# Editing a helical minibinder against an iron transporter

The target is an iron transporter from Alphaproteobacteria.

Target sequence: MPRLHLAAAAFASLALASAASAAEYPIGEPQEGGGLEIAAVYLQPIQMDHEGMMTPAAESDIHLEADIHALGGNPNGLAEGEWAPYLQIGYTLTKKGSDWTAEGKMMPMVANDGPHYGDNVKMDGPGEYHLELSIAPPDGMQFGRHTDPETGVAAWFDAFTKDYDFTFAGTGKKGGY

Starting binder sequence: MTPGEREREIARLKRRIARQEQQIENALEAYEDVIENDDLGEEEFEEQLRLAVKQYQEAVDQLDSSIAELEALL

Folding the sequences together gives this model.
């Protein structure tokens, strides 16, 4: 069967004037590690309760989002597709052809499509970027794991990183978002 | 791979594909927004247009990869 992505792209060009919903843009492909699927996207900067915990939306260009869900057969007691809570997530962004960099930690938060890890980021203009996510297991002081034979689950994975290349095309809109 | 594992993997890939289809639509909208932005200088416009096309192509390639993976399971 011929691939229909050209036809899908043609039909996507008929995308109607939608309500001002937050559009997600791709950051590479989902990757796997530690029994988890790790996906990344960016969207417009967001506002969160607890002002001061994150760079304000007005001072940011994107909301960087890591969507991390359990794969089937996850050994830590998470069902397939379940959001992985209490992870320790960091990021480093670099821009191709530049010495610009940004780094931070992602906080757990919830939006109208569910929970995720995120941070608002001031980018260095449109360009080609690299994202390194660092993924570490929960702090045992905040999220305990059963270890008895009857109810126990496997030890958490060792911390790892995932790398993504992506394009930040800018907003394209006059004045931004 | 067991039949249950295959079914779960197929469902996961279908969800991924649906999200990727939406990302393609978003990339096309971003391209149109660059065209409509009359505040850009000529050099900025050409570069942002190039990047919007590149982002669209990346999204299409990612969808292609997921479709190929799904077809291998069917």
């Amino acid at each position: 069967m011929p691939r229909l992505h050209l036809a899908a792209a043609a039909f996507a060009s008929l995308a109607l004037a939608s309500a001002a919903s937050a559009a997600e843009y791709p950051i590479g492909e989902p990757q796997e590690g530690g029994g988890l699927e790790i996906a990344a996207v960016y969207l417009q900067p967001i506002q969160m309760d607890h002002e001061g915990m994150m760079t304000p939306a007005a001072e940011s260009d994107i909301h960087l989002e890591a969507d991390i869900h359990a794969l089937g057969g996850n050994p830590n007691g998470l069902a397939e597709g379940e959001w992985a809570p209490y992870l320790q997530i960091g990021y480093t962004l670099t821009k191709k052809g530049s010495d610009w960099t940004a780094e931070g930690k992602m906080m757990p938060m919830v939006a109208n499509d569910g929970p995720h890890y995120g941070d608002n980021v001031k980018m260095d203009g449109p360009g080609e970027y690299h994202l390194e996510l660092s993924i570490a297991p929960p702090d045992g002081m905040q999220f305990g794991r059963h270890t008895d034979p009857e109810t126990g689950v496997a030890a958490w994975f060792d911390a790892f990183t995932k790398d993504y290349d992506f394009t930040f095309a800018g907003t394209g809109k006059k004045g931004g978002y | 791979m067991t039949p249950g594992e295959r079914e779960r993997e197929i469902a996961r890939l279908k969800r991924r594909i649906a999200r990727q289809e939406q990302q393609i639509e978003n990339a096309l909208e971003a391209y149109e927004d660059v065209i409509e932005n009359d505040d850009l200088g000529e050099e900025e416009f050409e570069e942002q247009l190039r990047l919007a096309v590149k982002q669209y192509q990346e999204a299409v390639d990612q969808l292609d990869s997921s479709i190929a993976e799904l077809e291998a399971l069917l």

Every structure and outcome here is a model's prediction, and none has been tested in the lab.

## The two helices and the loop between them

Round 1 makes the edits Q55G and A68V in the binder's second helix. Q55 rests against target Y25, P26 and T167, and hydrogen-bonds to Y42 and the T167 backbone. A68 has no lasting contact. The variant is predicted to bind far worse, and the model cannot place it reliably. Glycine removes a well-connected side chain and tends to weaken helices, making Q55G the likelier cause, though A68V may contribute.

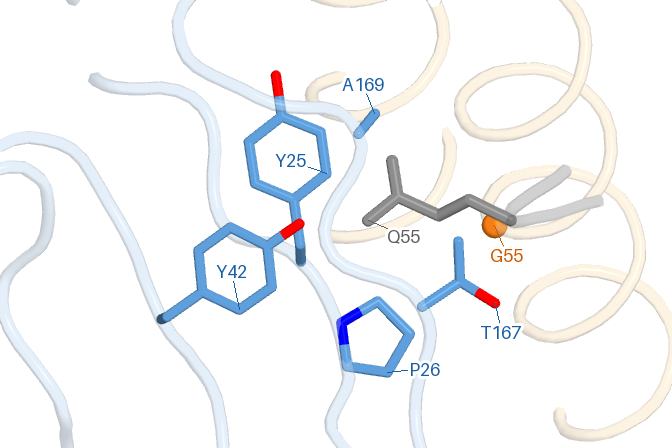
Q55G beside target Y25, P26, Y42 and T167, with the old side chain gray, the new one orange and target residues blue. Only one of the repeated predictions is pictured each time, with dashes for its possible hydrogen bonds; some don't hold up in repeat predictions, and the text doesn't count them.

Round 2 tries Q23D and A27G in the first helix, where Q23 leans on target P26 and A27 grazes Y25. Judged against the working design, still the starting sequence, the pair greatly diminishes predicted binding. Both contacts survive, but the binder shifts: its R19 loses salt bridges to target E65 and D67, and its Q55 leaves P26. Aspartate and glycine both favor helices less than the residues they replace, which may unsettle this stretch.

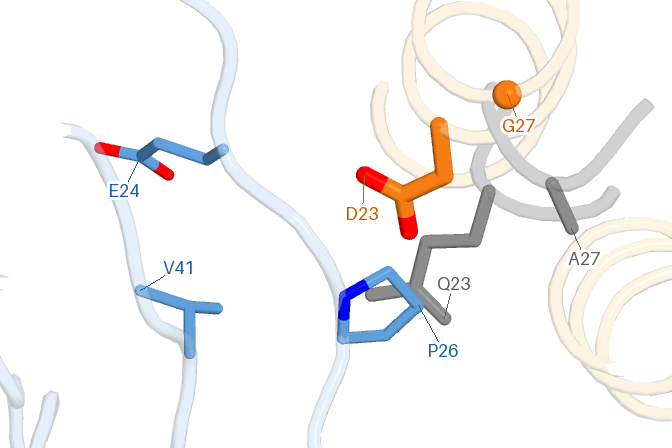
Q23D and A27G near target E24, P26 and V41.

Round 3 pairs N37I with E71Q. The binder's loop residue N37 hydrogen-bonds to the backbone of target G172 and K173 and touches K174, while E71 sits clear of the target. The predicted verdict is neutral, and the working design stays. I37 touches only G172, and in the shifted pose binder D38 loses its salt bridge to K174. These polar loop contacts seem dispensable.

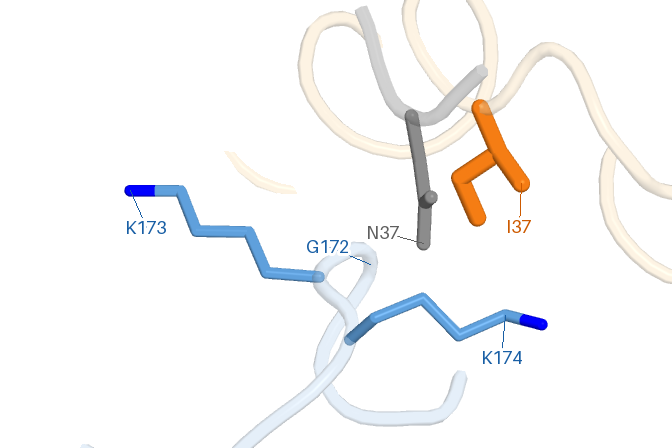
N37I near target G172, K173 and K174.

Round 4 is a single edit, L51V. In the second helix, L51 nestles against target P126, G127, T167 and A169. The edit is predicted to be a major setback, leaving no trustworthy binding pose. Valine is also hydrophobic, but it is shorter and branches next to the backbone. It probably cannot reach across this patch, and it suits a helix less well.

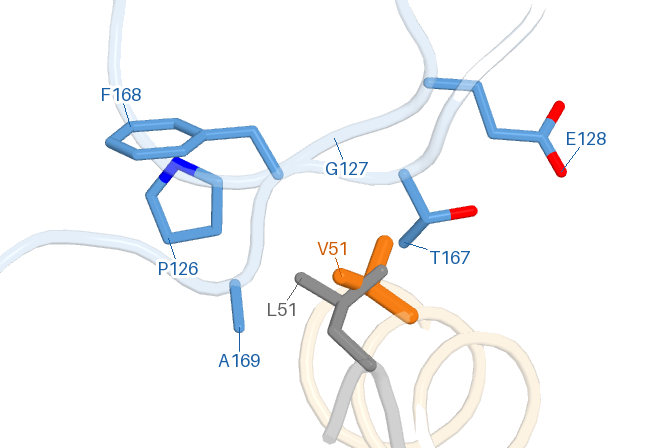
L51V facing target P126, G127, T167 and A169.

Round 5 combines R8Y and Q55N. R8 lies against target E80, and Q55 is the residue bridging target Y25, P26, Y42 and T167. The expected effect on affinity is severely detrimental, again without a dependable pose. Asparagine keeps the amide but is one carbon shorter, so it may fall short of those hydrogen bonds. That would fit round 1, although this round cannot separate the edits.

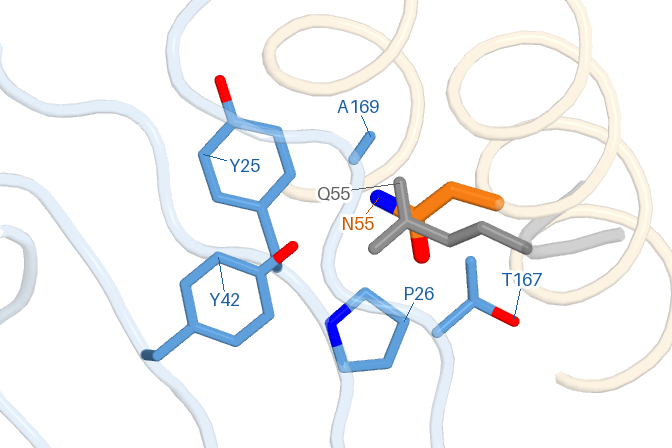
Q55N beside target Y25, P26, Y42 and T167.

Round 6 brings R15D and N26Y. R15 only brushes target E80, while N26 touches A23 and Y25 and hydrogen-bonds to the E24 backbone. The model expects this variant to bind much worse. D15 makes no lasting contact, and Y26 lies against the same target segment without the hydrogen bond. The binder moves, pulling its R19 from target E65 and D67. A bulky ring may fit poorly here, and the new negative charge near E80 could also hurt.

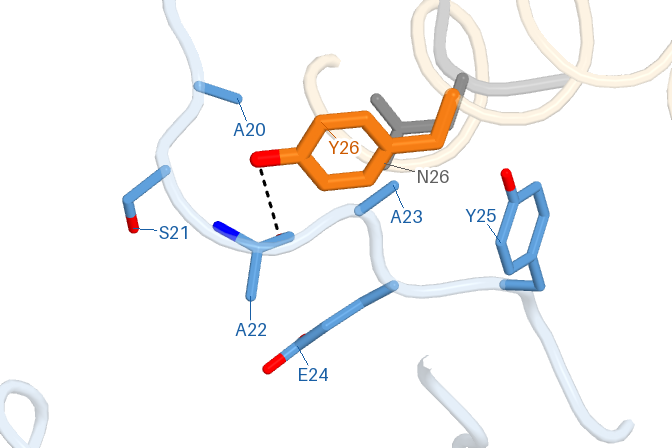
N26Y beside target A23, E24 and Y25.

## Around target P126 and along the helices

Round 7 tests Q48L, at a binder position that rests on target P126. Judged against the working design, it improves predicted binding, so Q48L is carried forward. L48 still touches P126, and leucine's hydrocarbon plausibly suits the nonpolar proline ring better than an amide does. The gain comes despite a shift that separates binder R19 from target E65 and loosens contacts with K173 and K174.

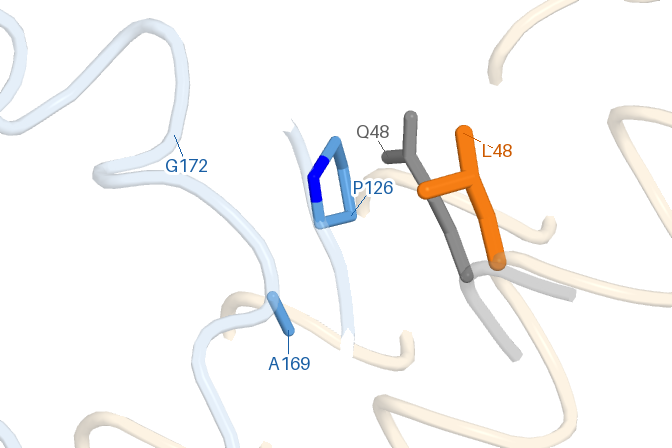
Q48L near target P126, A169 and G172.

Round 8 swaps arginine for lysine with R19K and R50K. R19 forms salt bridges with target E24 and D67, and R50 with E128. The modelled verdict is neutral, and the edits are dropped. Neither lysine holds a steady contact, so these salt bridges apparently add little, perhaps because water competes for exposed charges. Losing R19's pairings is therefore unlikely to explain rounds 2 and 6 alone.

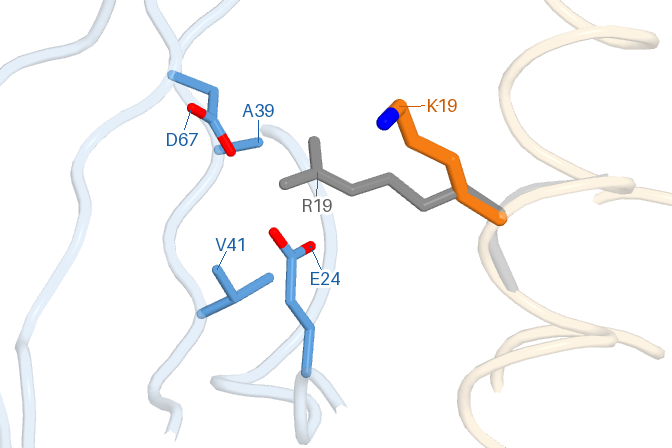
R19K near target E24, A39, V41 and D67.

Round 9 returns to the binder's loop with N37D. In the current pose, N37 has no regular partner. The edit is predicted to be a wash and is not kept. D37 just reaches target K174, and binder R19 regains E65. Opposite charges that meet so loosely probably offer little.

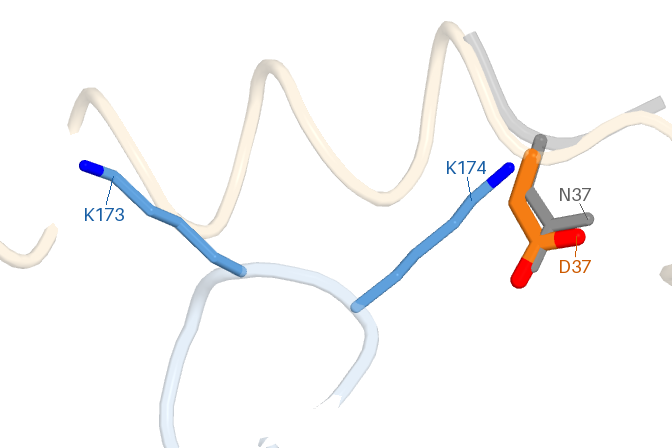
N37D near target K173 and K174.

Round 10 introduces E46Q and K54F. E46 makes no steady contact, while K54 lies along target E128. The computed effect on affinity is strongly detrimental, and no convincing pose emerges. Replacing a flexible, positive side chain with a rigid ring beside a glutamate looks like the main problem, but E46Q is not ruled out.

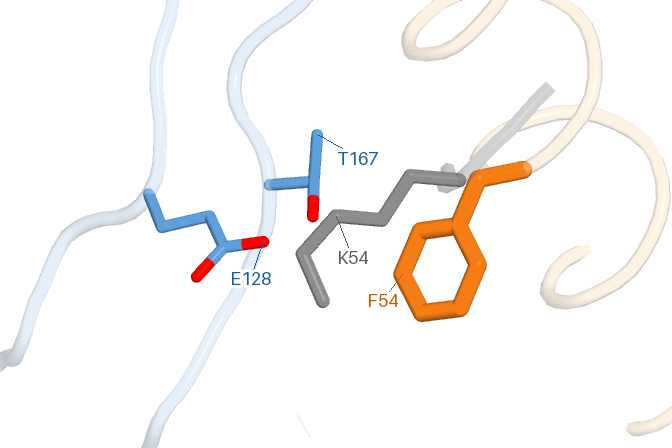
K54F near target E128 and T167.

Round 11 makes V60I, at a second-helix position out of contact with the target. The variant is predicted to bind about equally, so valine stays. I60 also misses the target, as one might expect of such a conservative edit. Binder R19 again picks up target E65 with no evident benefit.

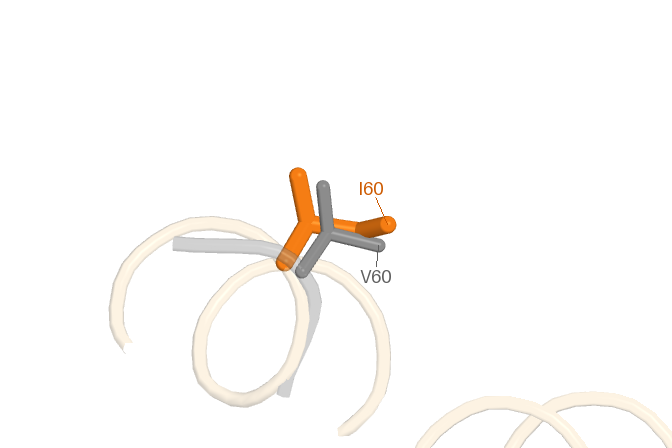
V60I, with no target residue close enough to draw.

Round 12 joins Q23R, at the contact with target P26, to K54A, at the contact with E128. Against the working design, predicted binding falls sharply, and the model finds no reliable placement. Arginine may crowd P26, or alanine may leave E128 without a useful neighbor. Each position has now featured in two large losses, always with another edit, so both remain suspects.

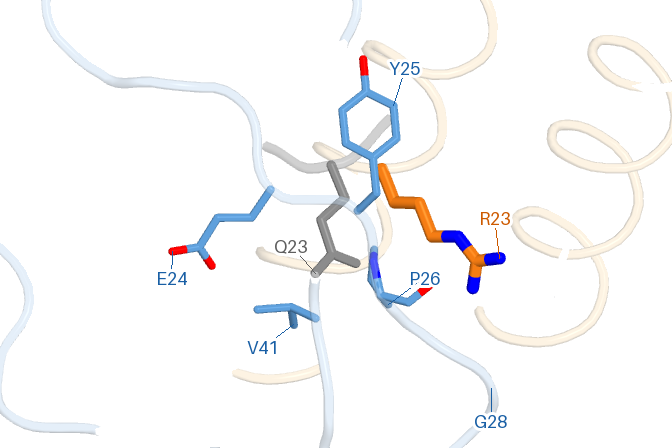
Q23R near target E24, Y25, P26 and G28.

## The ends of the interface

Round 13 makes I35A and S65H. I35 grazes target L4, and S65 hydrogen-bonds to target E29. The predicted verdict is favorable, and both edits enter the working design. A35 only skims target R3, while H65 keeps the hydrogen bond and also presses against E29. That added surface is a plausible source of the gain, though I35A may share the credit.

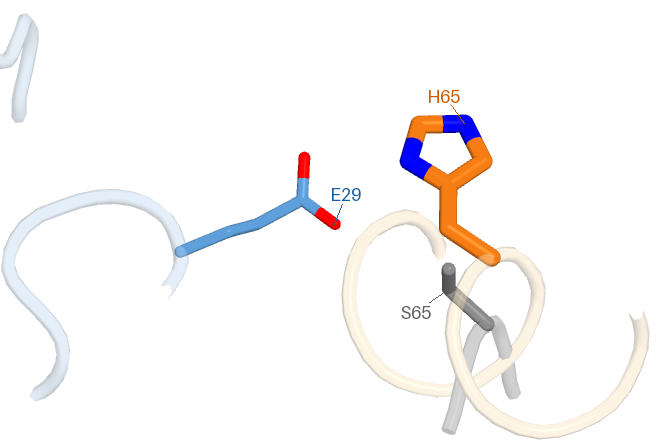
S65H beside target E29.

Round 14 tries A30L and N37R. A30 lightly touches target Y25 and G172, and the backbone of N37 now hydrogen-bonds to target R3. The pair is predicted to be an improvement, and both are carried forward. L30 settles against target Y25 and A169, and R37 against Y177. Binder D33 and E36 also gain contacts with target K173. Leucine may fill nonpolar space that alanine left open, while arginine can lie along a tyrosine ring. Their separate shares are unknown.

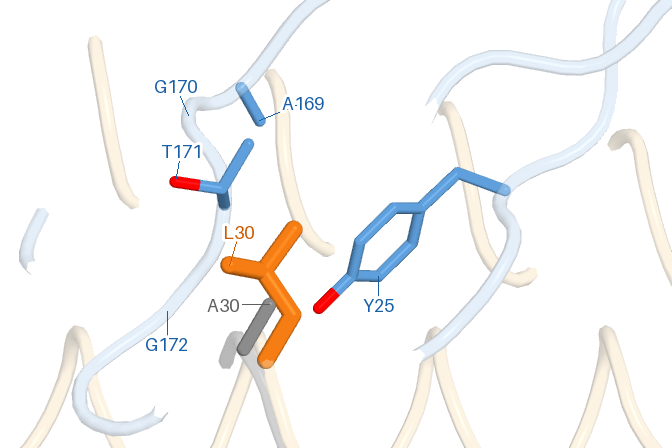
A30L near target Y25, A169 and G172.

Round 15 combines D33V and E58Q. D33 touches target G172, K173 and Y177, with hydrogen bonds involving the K173 backbone and Y177. E58 hydrogen-bonds to T167. No real effect on affinity is expected, and neither edit is kept. V33 retains only G172, while Q58 preserves its hydrogen bond. Binder R37 gains a bond to the target's G176 backbone, and K54 replaces R50 as the salt-bridge partner of E128. Such rearrangements may offset the losses.

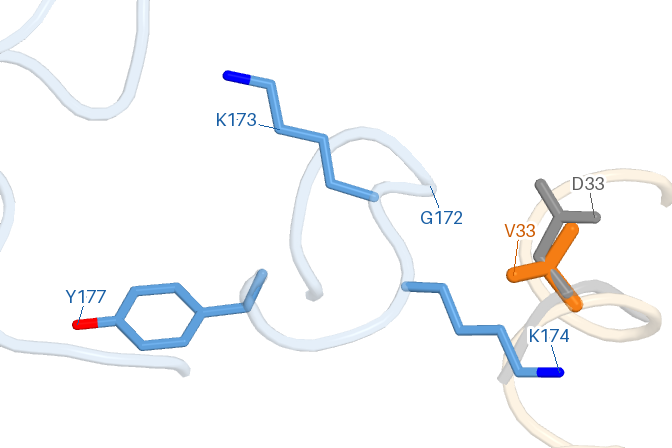
D33V near target G172, K173, K174 and Y177.

## Beside target E128 and E80

Round 16 tests R50N, at the binder's salt bridge to target E128. The model has this variant binding about equally, and the working design stands. N50 makes no lasting contact. Together with R50K in round 8, this suggests the salt bridge is optional.

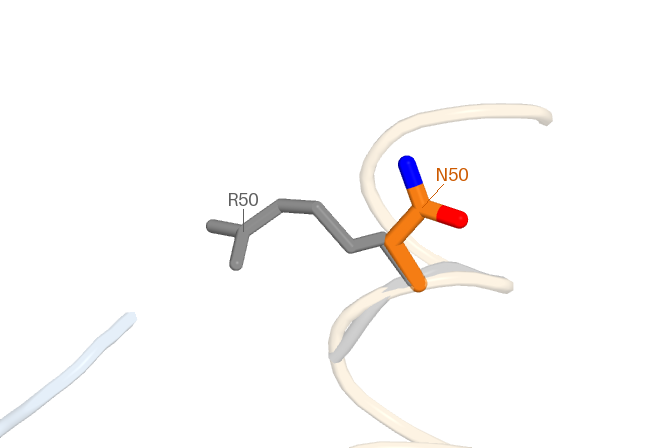
R50N, with the old binder laid onto the new pose and no target residue close enough to draw.

Round 17 pairs R8Y with E58K. R8 rests on target E80, and E58 hydrogen-bonds to T167. Judged against the working design, predicted binding is essentially unchanged, so the edits are set aside. Y8 still touches E80, and K58 keeps the T167 bond while adding a salt bridge to E128. Binder K54 also pairs with E128 as R50 lets go. Tolerance of R8Y here points to Q55N as the trouble in round 5, although the surrounding sequence differs.

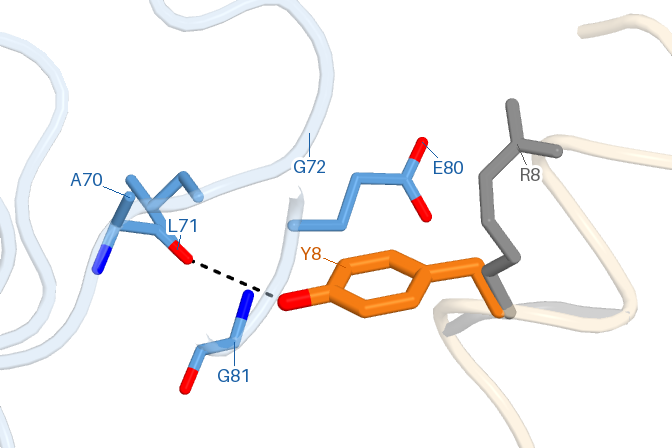
R8Y near target L71, E80 and G81, with the old binder laid onto the new pose.

Round 18 makes R15S, where R15 has only a glancing contact with target E80. The predicted verdict is neutral, and arginine stays. S15 loses that contact at no apparent cost. This casts more suspicion on N26Y in round 6, though serine does not test the effect of aspartate's negative charge.

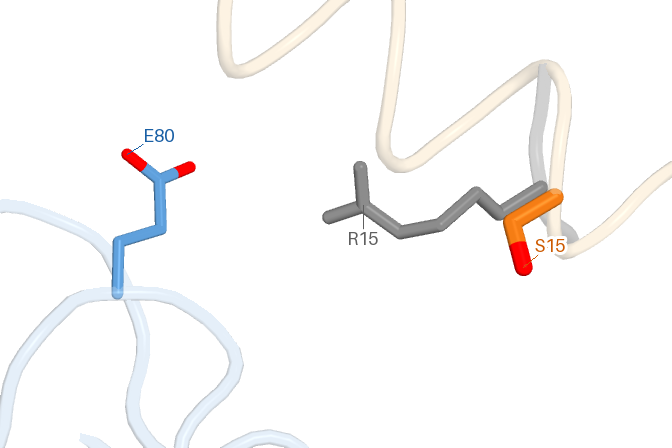
R15S near target E80.

## What this target wants from a binder

The best design comes from round 14 and carries A30L, I35A, N37R, Q48L and S65H. It is predicted to bind far better than the start, with a confidently modelled interface.

Final binder sequence: MTPGEREREIARLKRRIARQEQQIENALELYEDVAERDDLGEEEFEELLRLAVKQYQEAVDQLDHSIAELEALL

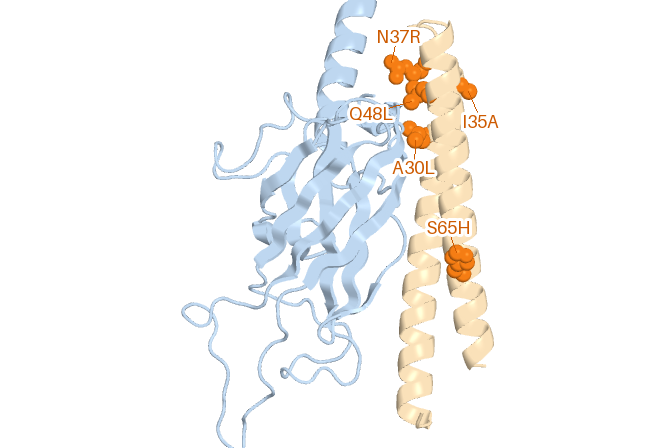
The whole final complex, with the target pale blue, the binder pale orange and side chains that differ from the start shown as orange spheres.

The predictions favor hydrophobic side chains with enough reach over target P126, A169 and Y25. The clearest evidence comes from single edits: leucine beats glutamine at binder position 48 and far outperforms valine at 51. Leucine at 30 extends this surface, though it arrived with another edit.

Beside that patch, the predictions favor glutamine at binder position 55, long enough to hydrogen-bond to target Y42 and T167. Binder Q23, N26 and K54 are also worth keeping, on the less certain evidence of paired edits. At the ends, H65 against target E29 and R37 against Y177 each belong to an improving pair.

Binder positions 8, 15, 19, 33, 37, 50 and 58 all tolerate some substitution, and 58 keeps its hydrogen bond to target T167 as glutamate, glutamine or lysine. Binder R12 and R16 form salt bridges with target E37 but were never edited. The predictions argue against shortening 51 or 55 and, more tentatively, against glycine in the contacting helices or aromatic rings at 26 and 54. Overall, they favor a close fit at the center over extra salt bridges at the rim.